# Side-chain changes in a nanobody directed at a TfoX/Sxy family protein

A phenylalanine in a loop of the target, a TfoX/Sxy family protein from a Deltaproteobacteria bacterium, lay at the centre of the site, with methionines and basic residues nearby. All structures and binding outcomes described here were computed predictions, and none was measured experimentally.

Target sequence: MEKPTEAIVRLFHSLIPGDPAVERRSMFGMPCAFVNGQMFLGTFEDSLVLRVGPTRAAALHGEAGLAVFSPPRGGAWKEYLQVSPTLLGDNSRLPGLVDEALTFTAAAPPKKKAAPRRAPKQAPKT

Starting nanobody: QVQLVESGGGLVQTGDSLRLSCAASGRTDSIDAIGWFRQAPGKERELVAAIFPAIGATYYADFAKGRFTISRDNAKNMLYLRMSSLKPEDTAVYYCAADAEDTPYSPSGEPGYWGQGTQVTVSS

Predicted complex (target, then binder):
């Protein structure tokens, strides 16, 4: 896992909503933004990661610069959209996608105290 | 604040298994990321495996997939790394590390909390 580039970190900071409920945190050198204790906007290498939910991430998958977040060793993070600004070409869509992620995550059930996994897999929760 | 203490390192032979342990104490409910890093002599420190409780995800580096398993016992505040099929290139100091909600963002990208490290040596 490569460190986020300086360019993506600057873009991340420019996109953080002004809502006082938003908290900035770090996860092993990846700057992230949280609402209601859950991440809605983060970084991964040269990309942004947005928690838009599984239906919306799947719907956007395959558009230029947009894919379901699928780190090589971690399996698919189905709720998360990966955004590559280089491939997207125009950052004008980003504030709208960030607002969508904030809205989704603020309304989502808490993920507090989820049990750690022993191997890389995703299981539905009820 | 979080405190991390590793144990379980040692000298083993190629093909052996070993389990590393990390005892976490303090504000462990505030941990956003916790995992294992390693550093071989003369090499940069690298992530081995991580658990991200804040998003419910687990990550493994390429060299660790299929051979290493990270797990966490929240009741005991323990993080484990089970390493199997060990090779000489796995020889390194292994560190437990964490970021918590009180960890300020750093441009260097280093985790905010570190253990002292535990040596793993794999002989051929």
């Amino acid at each position: 896992m490569e460190k986020p580039t300086e360019a993506i970190v600057r873009l991340f900071h420019s996109l953080i909503p002004g809502d006082p409920a938003v908290e900035r945190r770090s996860m092993f050198g990846m700057p992230c933004a949280f609402v209601n204790g859950q991440m809605f906007l983060g970084t991964f290498e040269d990309s942004l990661v947005l928690r838009v939910g599984p239906t919306r991430a799947a719907a956007l998958h395959g558009e230029a610069g947009l894919a379901v977040f699928s780190p090589p060793r971690g399996g698919a993070w189905k709720e998360y959209l990966q955004v590559s600004p280089t491939l997207l070409g125009d950052n004008s869509r980003l504030p709208g996608l960030v607002d969508e992620a904030l809205t989704f995550t603020a309304a989502a059930p808490p993920k507090k105290k989820a049990a750690p996994r022993r191997a890389p897999k995703q299981a539905p929760k009820t | 604040q979080v405190q991390l203490v590793e144990s379980g390192g040692g000298l083993v032979q190629t093909g052996d298994s070993l389990r590393l342990s990390c005892a976490a104490s303090g504000r462990t409910d505030s941990i956003d990321a916790i995992g294992w890093f390693r550093q071989a002599p003369g090499k940069e420190r690298e992530l081995v495996a991580a658990i991200f409780p804040a998003i419910g995800a687990t990550y493994y580096a390429d060299f660790a997939k299929g051979r290493f398993t990270i797990s966490r016992d929240n009741a005991k505040n323990m993080l484990y790394l089970r390493m199997s099929s060990l090779k000489p290139e796995d020889t390194a100091v292994y560190y437990c590390a964490a970021d918590a909600e009180d960890t300020p963002y750093s441009p260097s990208g280093e985790p905010g909390y570190w253990g002292q490290g535990t040596q793993v040596t794999v002989s051929s």

Residues were numbered sequentially along each chain, not by an antibody scheme. In the starting model, that phenylalanine, target Phe28, was surrounded by binder Ala33, Phe37, Leu47, Ala50, Phe52, Asp99 and Pro111, drawn from the framework and all three binding loops (CDR1 to CDR3). Each step changed the best binder so far, termed the template.

1. With histidine in place of Asp29 in CDR1 and alanine in place of Ile55 in CDR2, predicted binding was stronger than for the starting design. His29 only grazed target Lys112. Ile55 had rested against target Met39, Trp77 and Tyr80, whereas Ala55 touched Trp77 and hydrogen-bonded to Tyr80 through its backbone. The pose shifted, adding backbone hydrogen bonds from binder Ala54 and Thr58 to target Met39 and Trp77, respectively. This step did not separate the two changes, and both were carried forward.

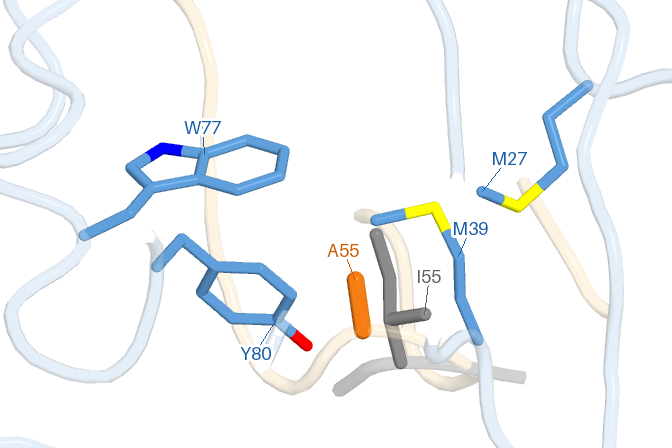
Alanine (orange) in place of binder Ile55 (gray), with target Met27, Met39, Trp77 and Tyr80 in blue. Here and below, any dashes link polar atoms that lie close in one sampled model; some don't hold up in repeat predictions, and the text doesn't count them.

2. The variant with isoleucine in place of Ala33 in CDR1 was compared with the template, and its predicted binding was judged worse. Both side chains touched target Met27 and Phe28, but the pose moved, parting binder Phe52 from target Phe28 and binder Ala54 from target Phe34 and Met39. The branched side chain probably needed too much room, and alanine stayed.

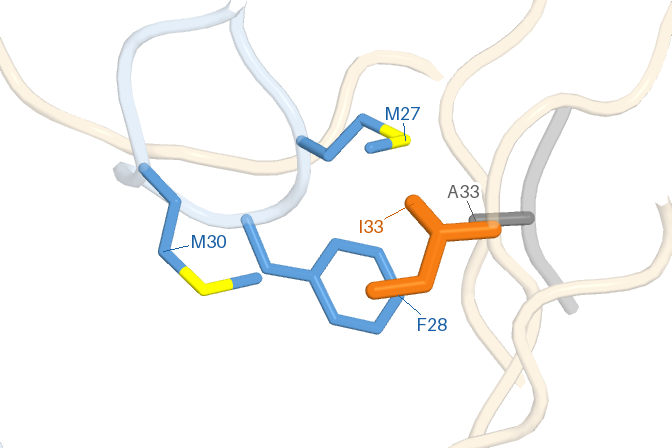
Isoleucine in place of binder Ala33, with target Met27, Phe28 and Met30.

3. Isoleucine in place of Pro53 in CDR2 enhanced modelled binding and entered the template. Proline had scarcely reached target Lys111 and Lys112, while isoleucine lay against Lys112, plausibly using the lysine's hydrocarbon stretch. Binder Ala54, Tyr105 and Ser106 also gained contacts with target Met27, Arg24 and Ser26, respectively.

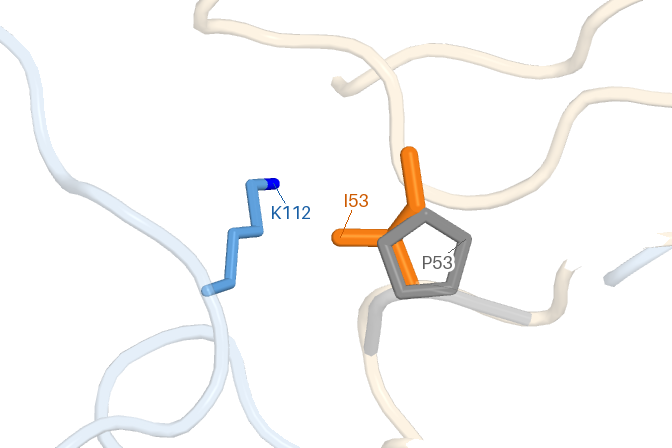
Isoleucine in place of binder Pro53, with target Lys112.

4. The computed effect of leucine in place of Asp32 in CDR1 was strongly negative. Aspartate had formed salt bridges with target Arg25 and Lys112 and touched Met27 and Phe34. Leucine still met Arg25 and Phe34 but could not pair with a positive charge, which likely explained the loss. Asp32 was retained.

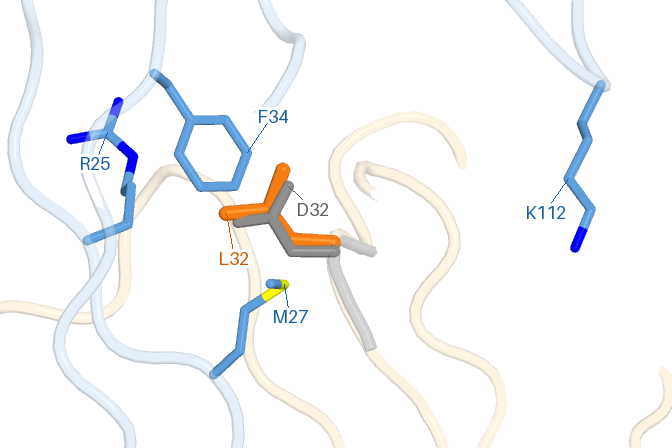
Leucine in place of binder Asp32, with target Arg25, Met27, Phe34 and Lys112.

5. Given alanine in place of Ile53 and leucine in place of Tyr59, both in CDR2, the binder was expected to bind far less strongly. Ala53 lost the contact with target Lys112. Leu59 kept tyrosine's contacts with target Met1, Phe44 and Pro71, but not its hydrogen bond to the Met1 backbone, and the pose shifted. Either change could have been responsible, and neither was kept.

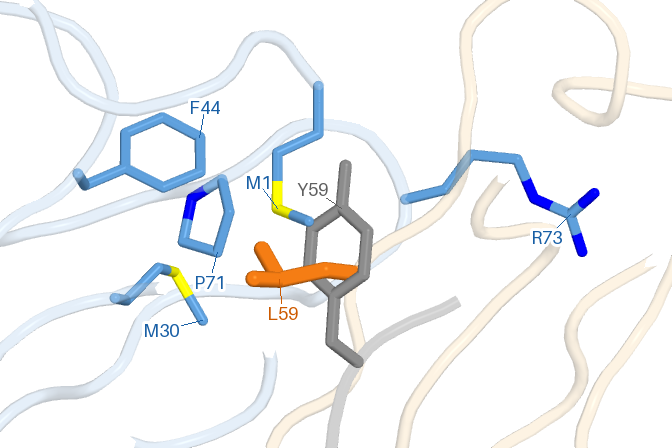
Leucine in place of binder Tyr59, with target Met1, Met30, Phe44, Pro71 and Arg73.

6. Predicted binding strength with aspartate in place of Gly109 in CDR3 was lower than for the template, so glycine remained. Both residues merely brushed target Phe28 and Gly29. Binder Ala54 lost target Met27, and binder Ser106 its hydrogen bond to target Ser26, but the local contacts offered no clear cause.

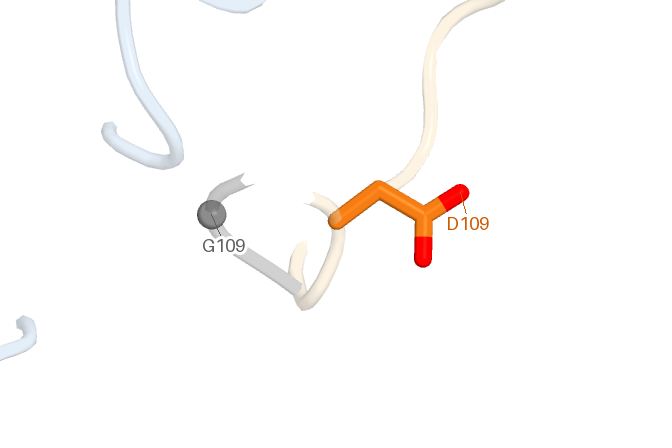
Aspartate in place of binder Gly109, with the old binder superposed on the new pose.

7. Valine in place of Phe52 in CDR2 was judged far worse than the template in predicted binding and was discarded. The aromatic ring had spanned target Met27, Phe28, Met30 and Trp77, whereas valine reached only Met27 and Trp77. The shorter side chain apparently left this hydrophobic patch underfilled.

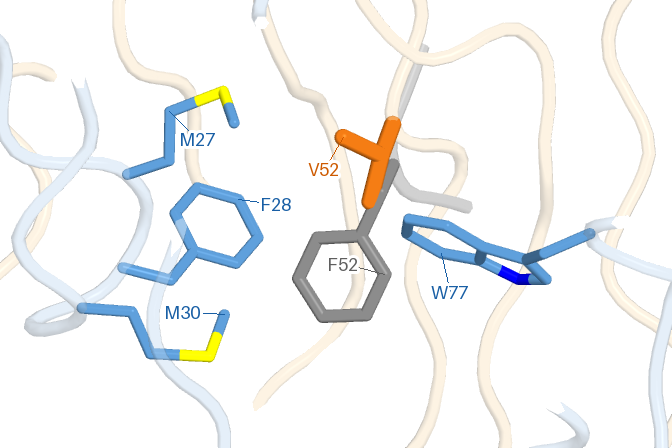
Valine in place of binder Phe52, with target Met27, Phe28, Met30 and Trp77.

8. Proline in place of Ala100 in CDR3 greatly diminished modelled binding and was not adopted. Neither residue made steady contact with the target, yet binder Tyr105 lost its hydrogen bond to target His13 and its contact with Arg24. Proline restricts the backbone and lacks an amide hydrogen, so it may have distorted the loop.

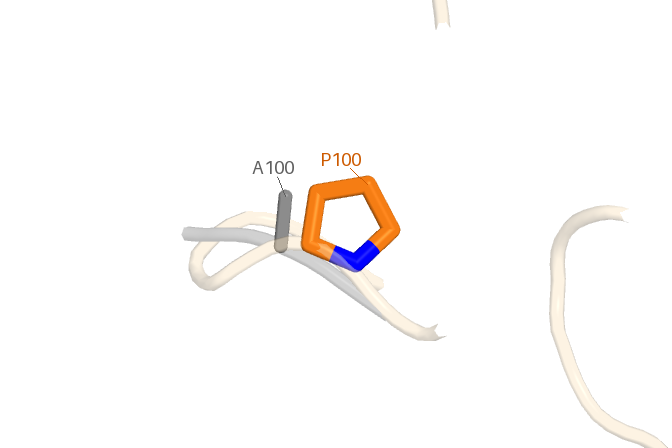
Proline in place of binder Ala100, with no target residue near enough to draw.

9. The effect of tryptophan in place of Glu101 in CDR3 on predicted binding was sharply negative. Glutamate had lain against target Arg25 and formed a salt bridge with Lys112. Tryptophan touched target Arg25 and Arg118 but gave up the bridge, while binder Tyr105 lost target Arg24 and Arg25. A bulky neutral ring seemed to suit this basic surface less than an acid, and Glu101 stayed.

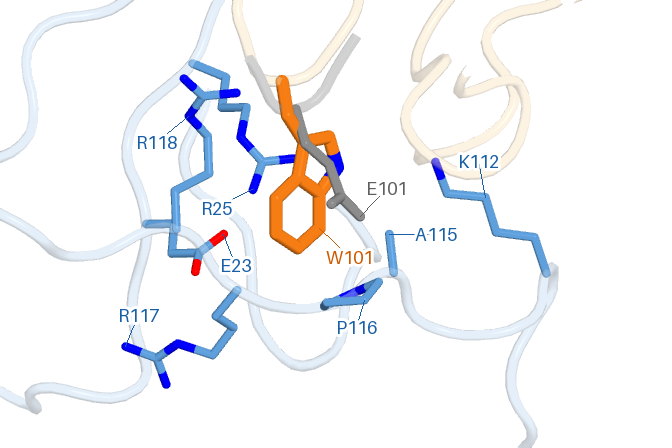
Tryptophan in place of binder Glu101, with target residues including Arg25, Lys112 and Arg118.

10. With asparagine in place of Asp99 in CDR3, the nanobody was predicted to bind much less strongly, and the template stood. Both residues touched target Phe28, but the hydrogen bond moved from the backbone of Phe28 to that of target Ser26. Since the side chains are similar in size, charge or hydrogen-bonding pattern probably made the difference.

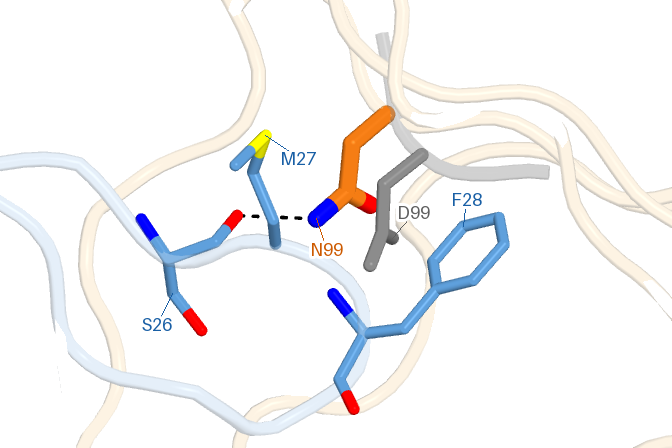
Asparagine in place of binder Asp99, with target Ser26, Met27 and Phe28.

11. Computed binding with isoleucine in place of Ala55, a reversion in CDR2, was weaker than for the template. Isoleucine contacted target Met27, Met39 and Phe69, giving up alanine's contact with Trp77 and backbone hydrogen bond to Tyr80. The pose shifted, and the backbone bond between binder Ala54 and target Met39 broke. Alanine was kept, and the result suggested that its small size had contributed to the gain in step 1.

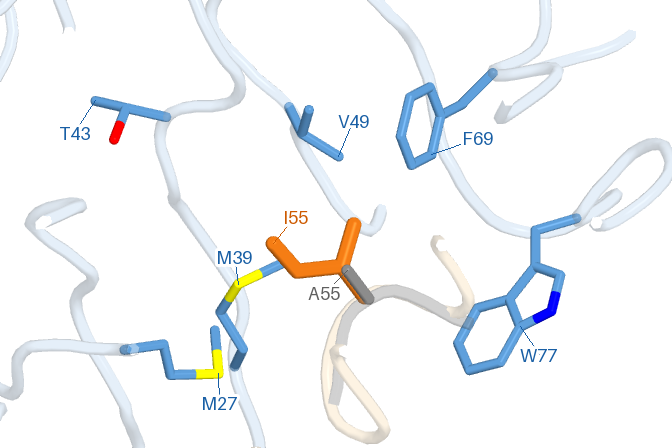
Isoleucine in place of binder Ala55, the old binder superposed on the new pose, with target residues including Met27, Met39, Phe69 and Trp77.

12. The variant with leucine in place of Ile31 in CDR1 was judged about equivalent to the template in predicted binding. Each isomer only skimmed target Lys112, consistent with a peripheral position, and isoleucine was left in place.

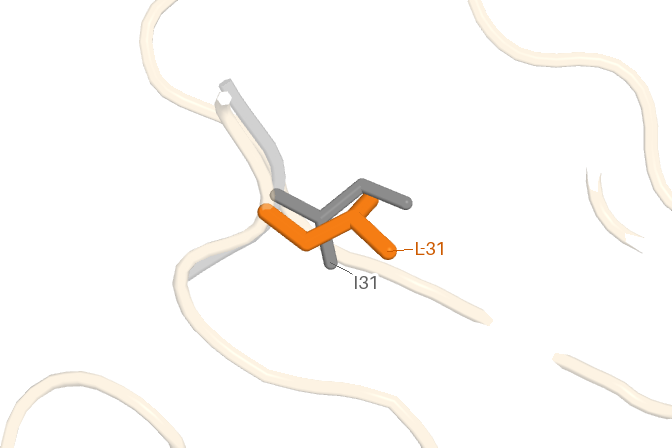
Leucine in place of binder Ile31, with no target residue near enough to draw.

13. Glutamine in place of Tyr59 in CDR2 diminished predicted binding and was set aside. Tyrosine had nestled against target Met1, Phe44 and Pro71 and hydrogen-bonded to the Met1 backbone, whereas glutamine made only glancing contact. Neighbouring binder Thr58 also lost its backbone bond to target Trp77. A flexible polar chain was presumably a poor substitute for a ring on this nonpolar surface.

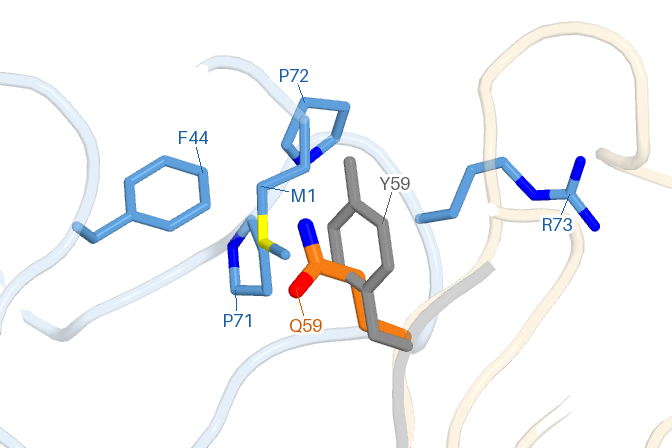
Glutamine in place of binder Tyr59, with target Met1, Phe44, Pro71, Pro72 and Arg73.

14. The joint effect of methionine in place of Asp32 in CDR1 and isoleucine in place of Phe52 in CDR2 on modelled binding was strongly negative, and both were dropped. The variant could not be placed reliably on the target, so its contacts were unknown. Removing both the acid and the ring echoed steps 4 and 7, although the loss could not be apportioned.

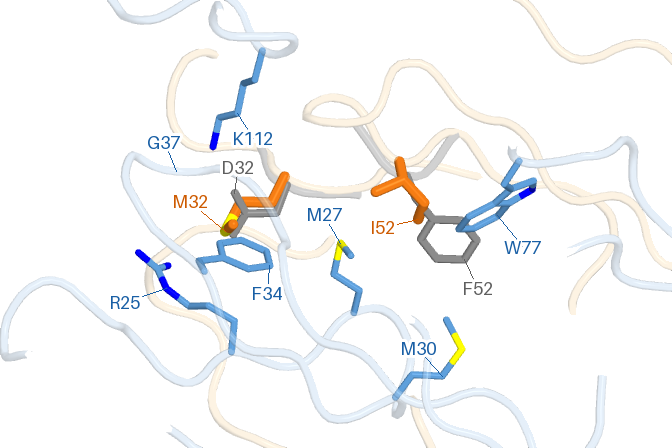
Methionine and isoleucine in place of binder Asp32 and Phe52, superposed on the earlier pose, with target residues including Arg25, Met27, Trp77 and Lys112.

15. Carrying phenylalanine in place of Ala54 in CDR2 and arginine in place of Glu101 in CDR3, the binder was expected to bind far more weakly. Phe54 still touched target Met27, Phe34 and Met39 but lacked alanine's backbone bond to Met39. Arg101 exchanged a salt bridge with target Lys112 for a like charge near target Lys113, and the pose moved. Crowding, repulsion or both may have been at work, and neither change was retained.

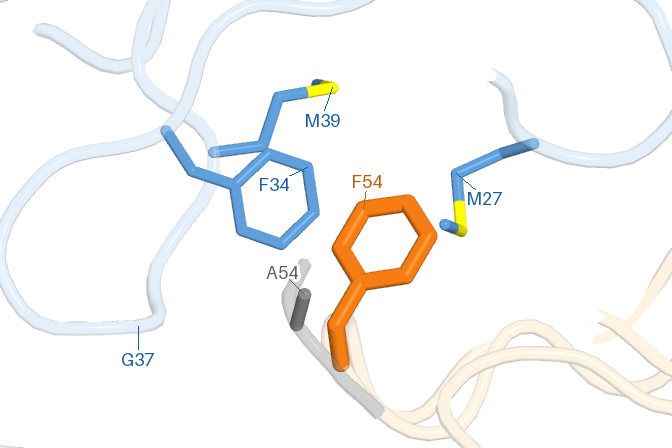
Phenylalanine in place of binder Ala54, with target Met27, Phe34, Gly37 and Met39.

16. Predicted binding with histidine in place of Ser106 in CDR3 was roughly level with the template, which kept serine. The backbone hydrogen bond to target Ser26 gave way to a faint contact, suggesting that this bond mattered little.

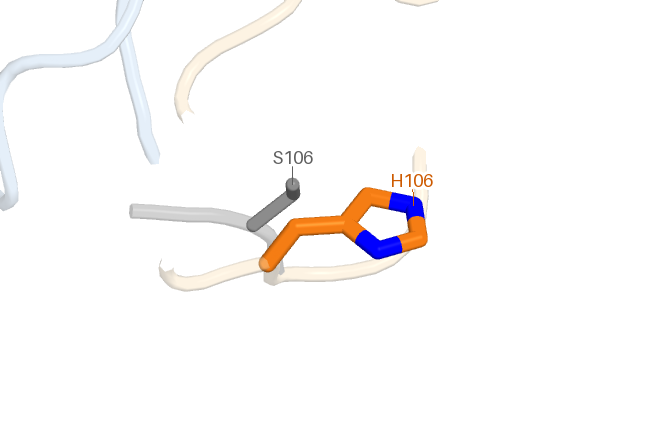
Histidine in place of binder Ser106, with no target residue near enough to draw.

17. Aspartate in place of Pro107 in CDR3 was judged better than the template in predicted binding and was adopted. Proline had only brushed target Ser26, Gly29 and Pro31. Aspartate instead met Val9 and His13 on a target helix and hydrogen-bonded to His13, probably giving the loop an additional anchor.

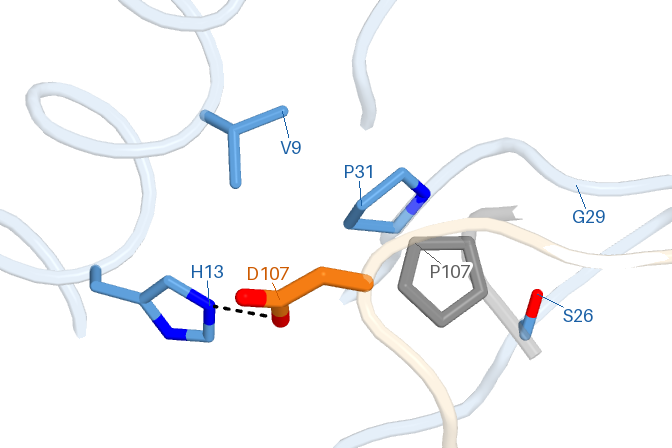
Aspartate in place of binder Pro107, with target Val9, His13, Ser26, Gly29 and Pro31.

The best design overall combined His29, Ile53, Ala55 and Asp107. Its predicted binding was far better than that of the starting nanobody, and its interface was modelled with confidence.

Final nanobody: QVQLVESGGGLVQTGDSLRLSCAASGRTHSIDAIGWFRQAPGKERELVAAIFIAAGATYYADFAKGRFTISRDNAKNMLYLRMSSLKPEDTAVYYCAADAEDTPYSDSGEPGYWGQGTQVTVSS

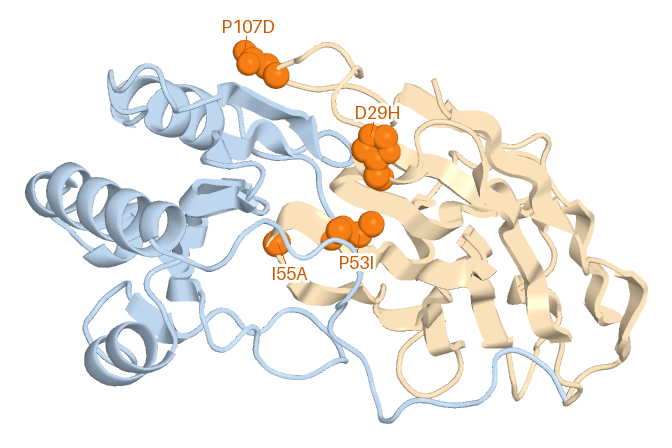
The final complex, with the target in pale blue, the binder in pale orange and side chains differing from the start as orange spheres.

Taken together, the predictions favoured a close hydrophobic fit around target Met27, Phe28 and Met30, with an aromatic ring at binder position 52, a small residue at 33 and aspartate at 99 bonding to the Phe28 backbone. In CDR2 they preferred isoleucine at 53 against target Lys112, tyrosine at 59 and alanine at 55, which appeared to let the binder's backbone bond to target Met39, Trp77 and Tyr80. Acids were favoured at binder position 32, facing target Arg25, and at 107, which joined binder Tyr105 at target His13. Glutamate also fared best at 101, although it made no steady contact in the final model. The predictions argued against added bulk at binder positions 33 and 55, loss of the rings at 52 and 59, removal of the acids at 32, 99 and 101, proline at 100 and aspartate at 109.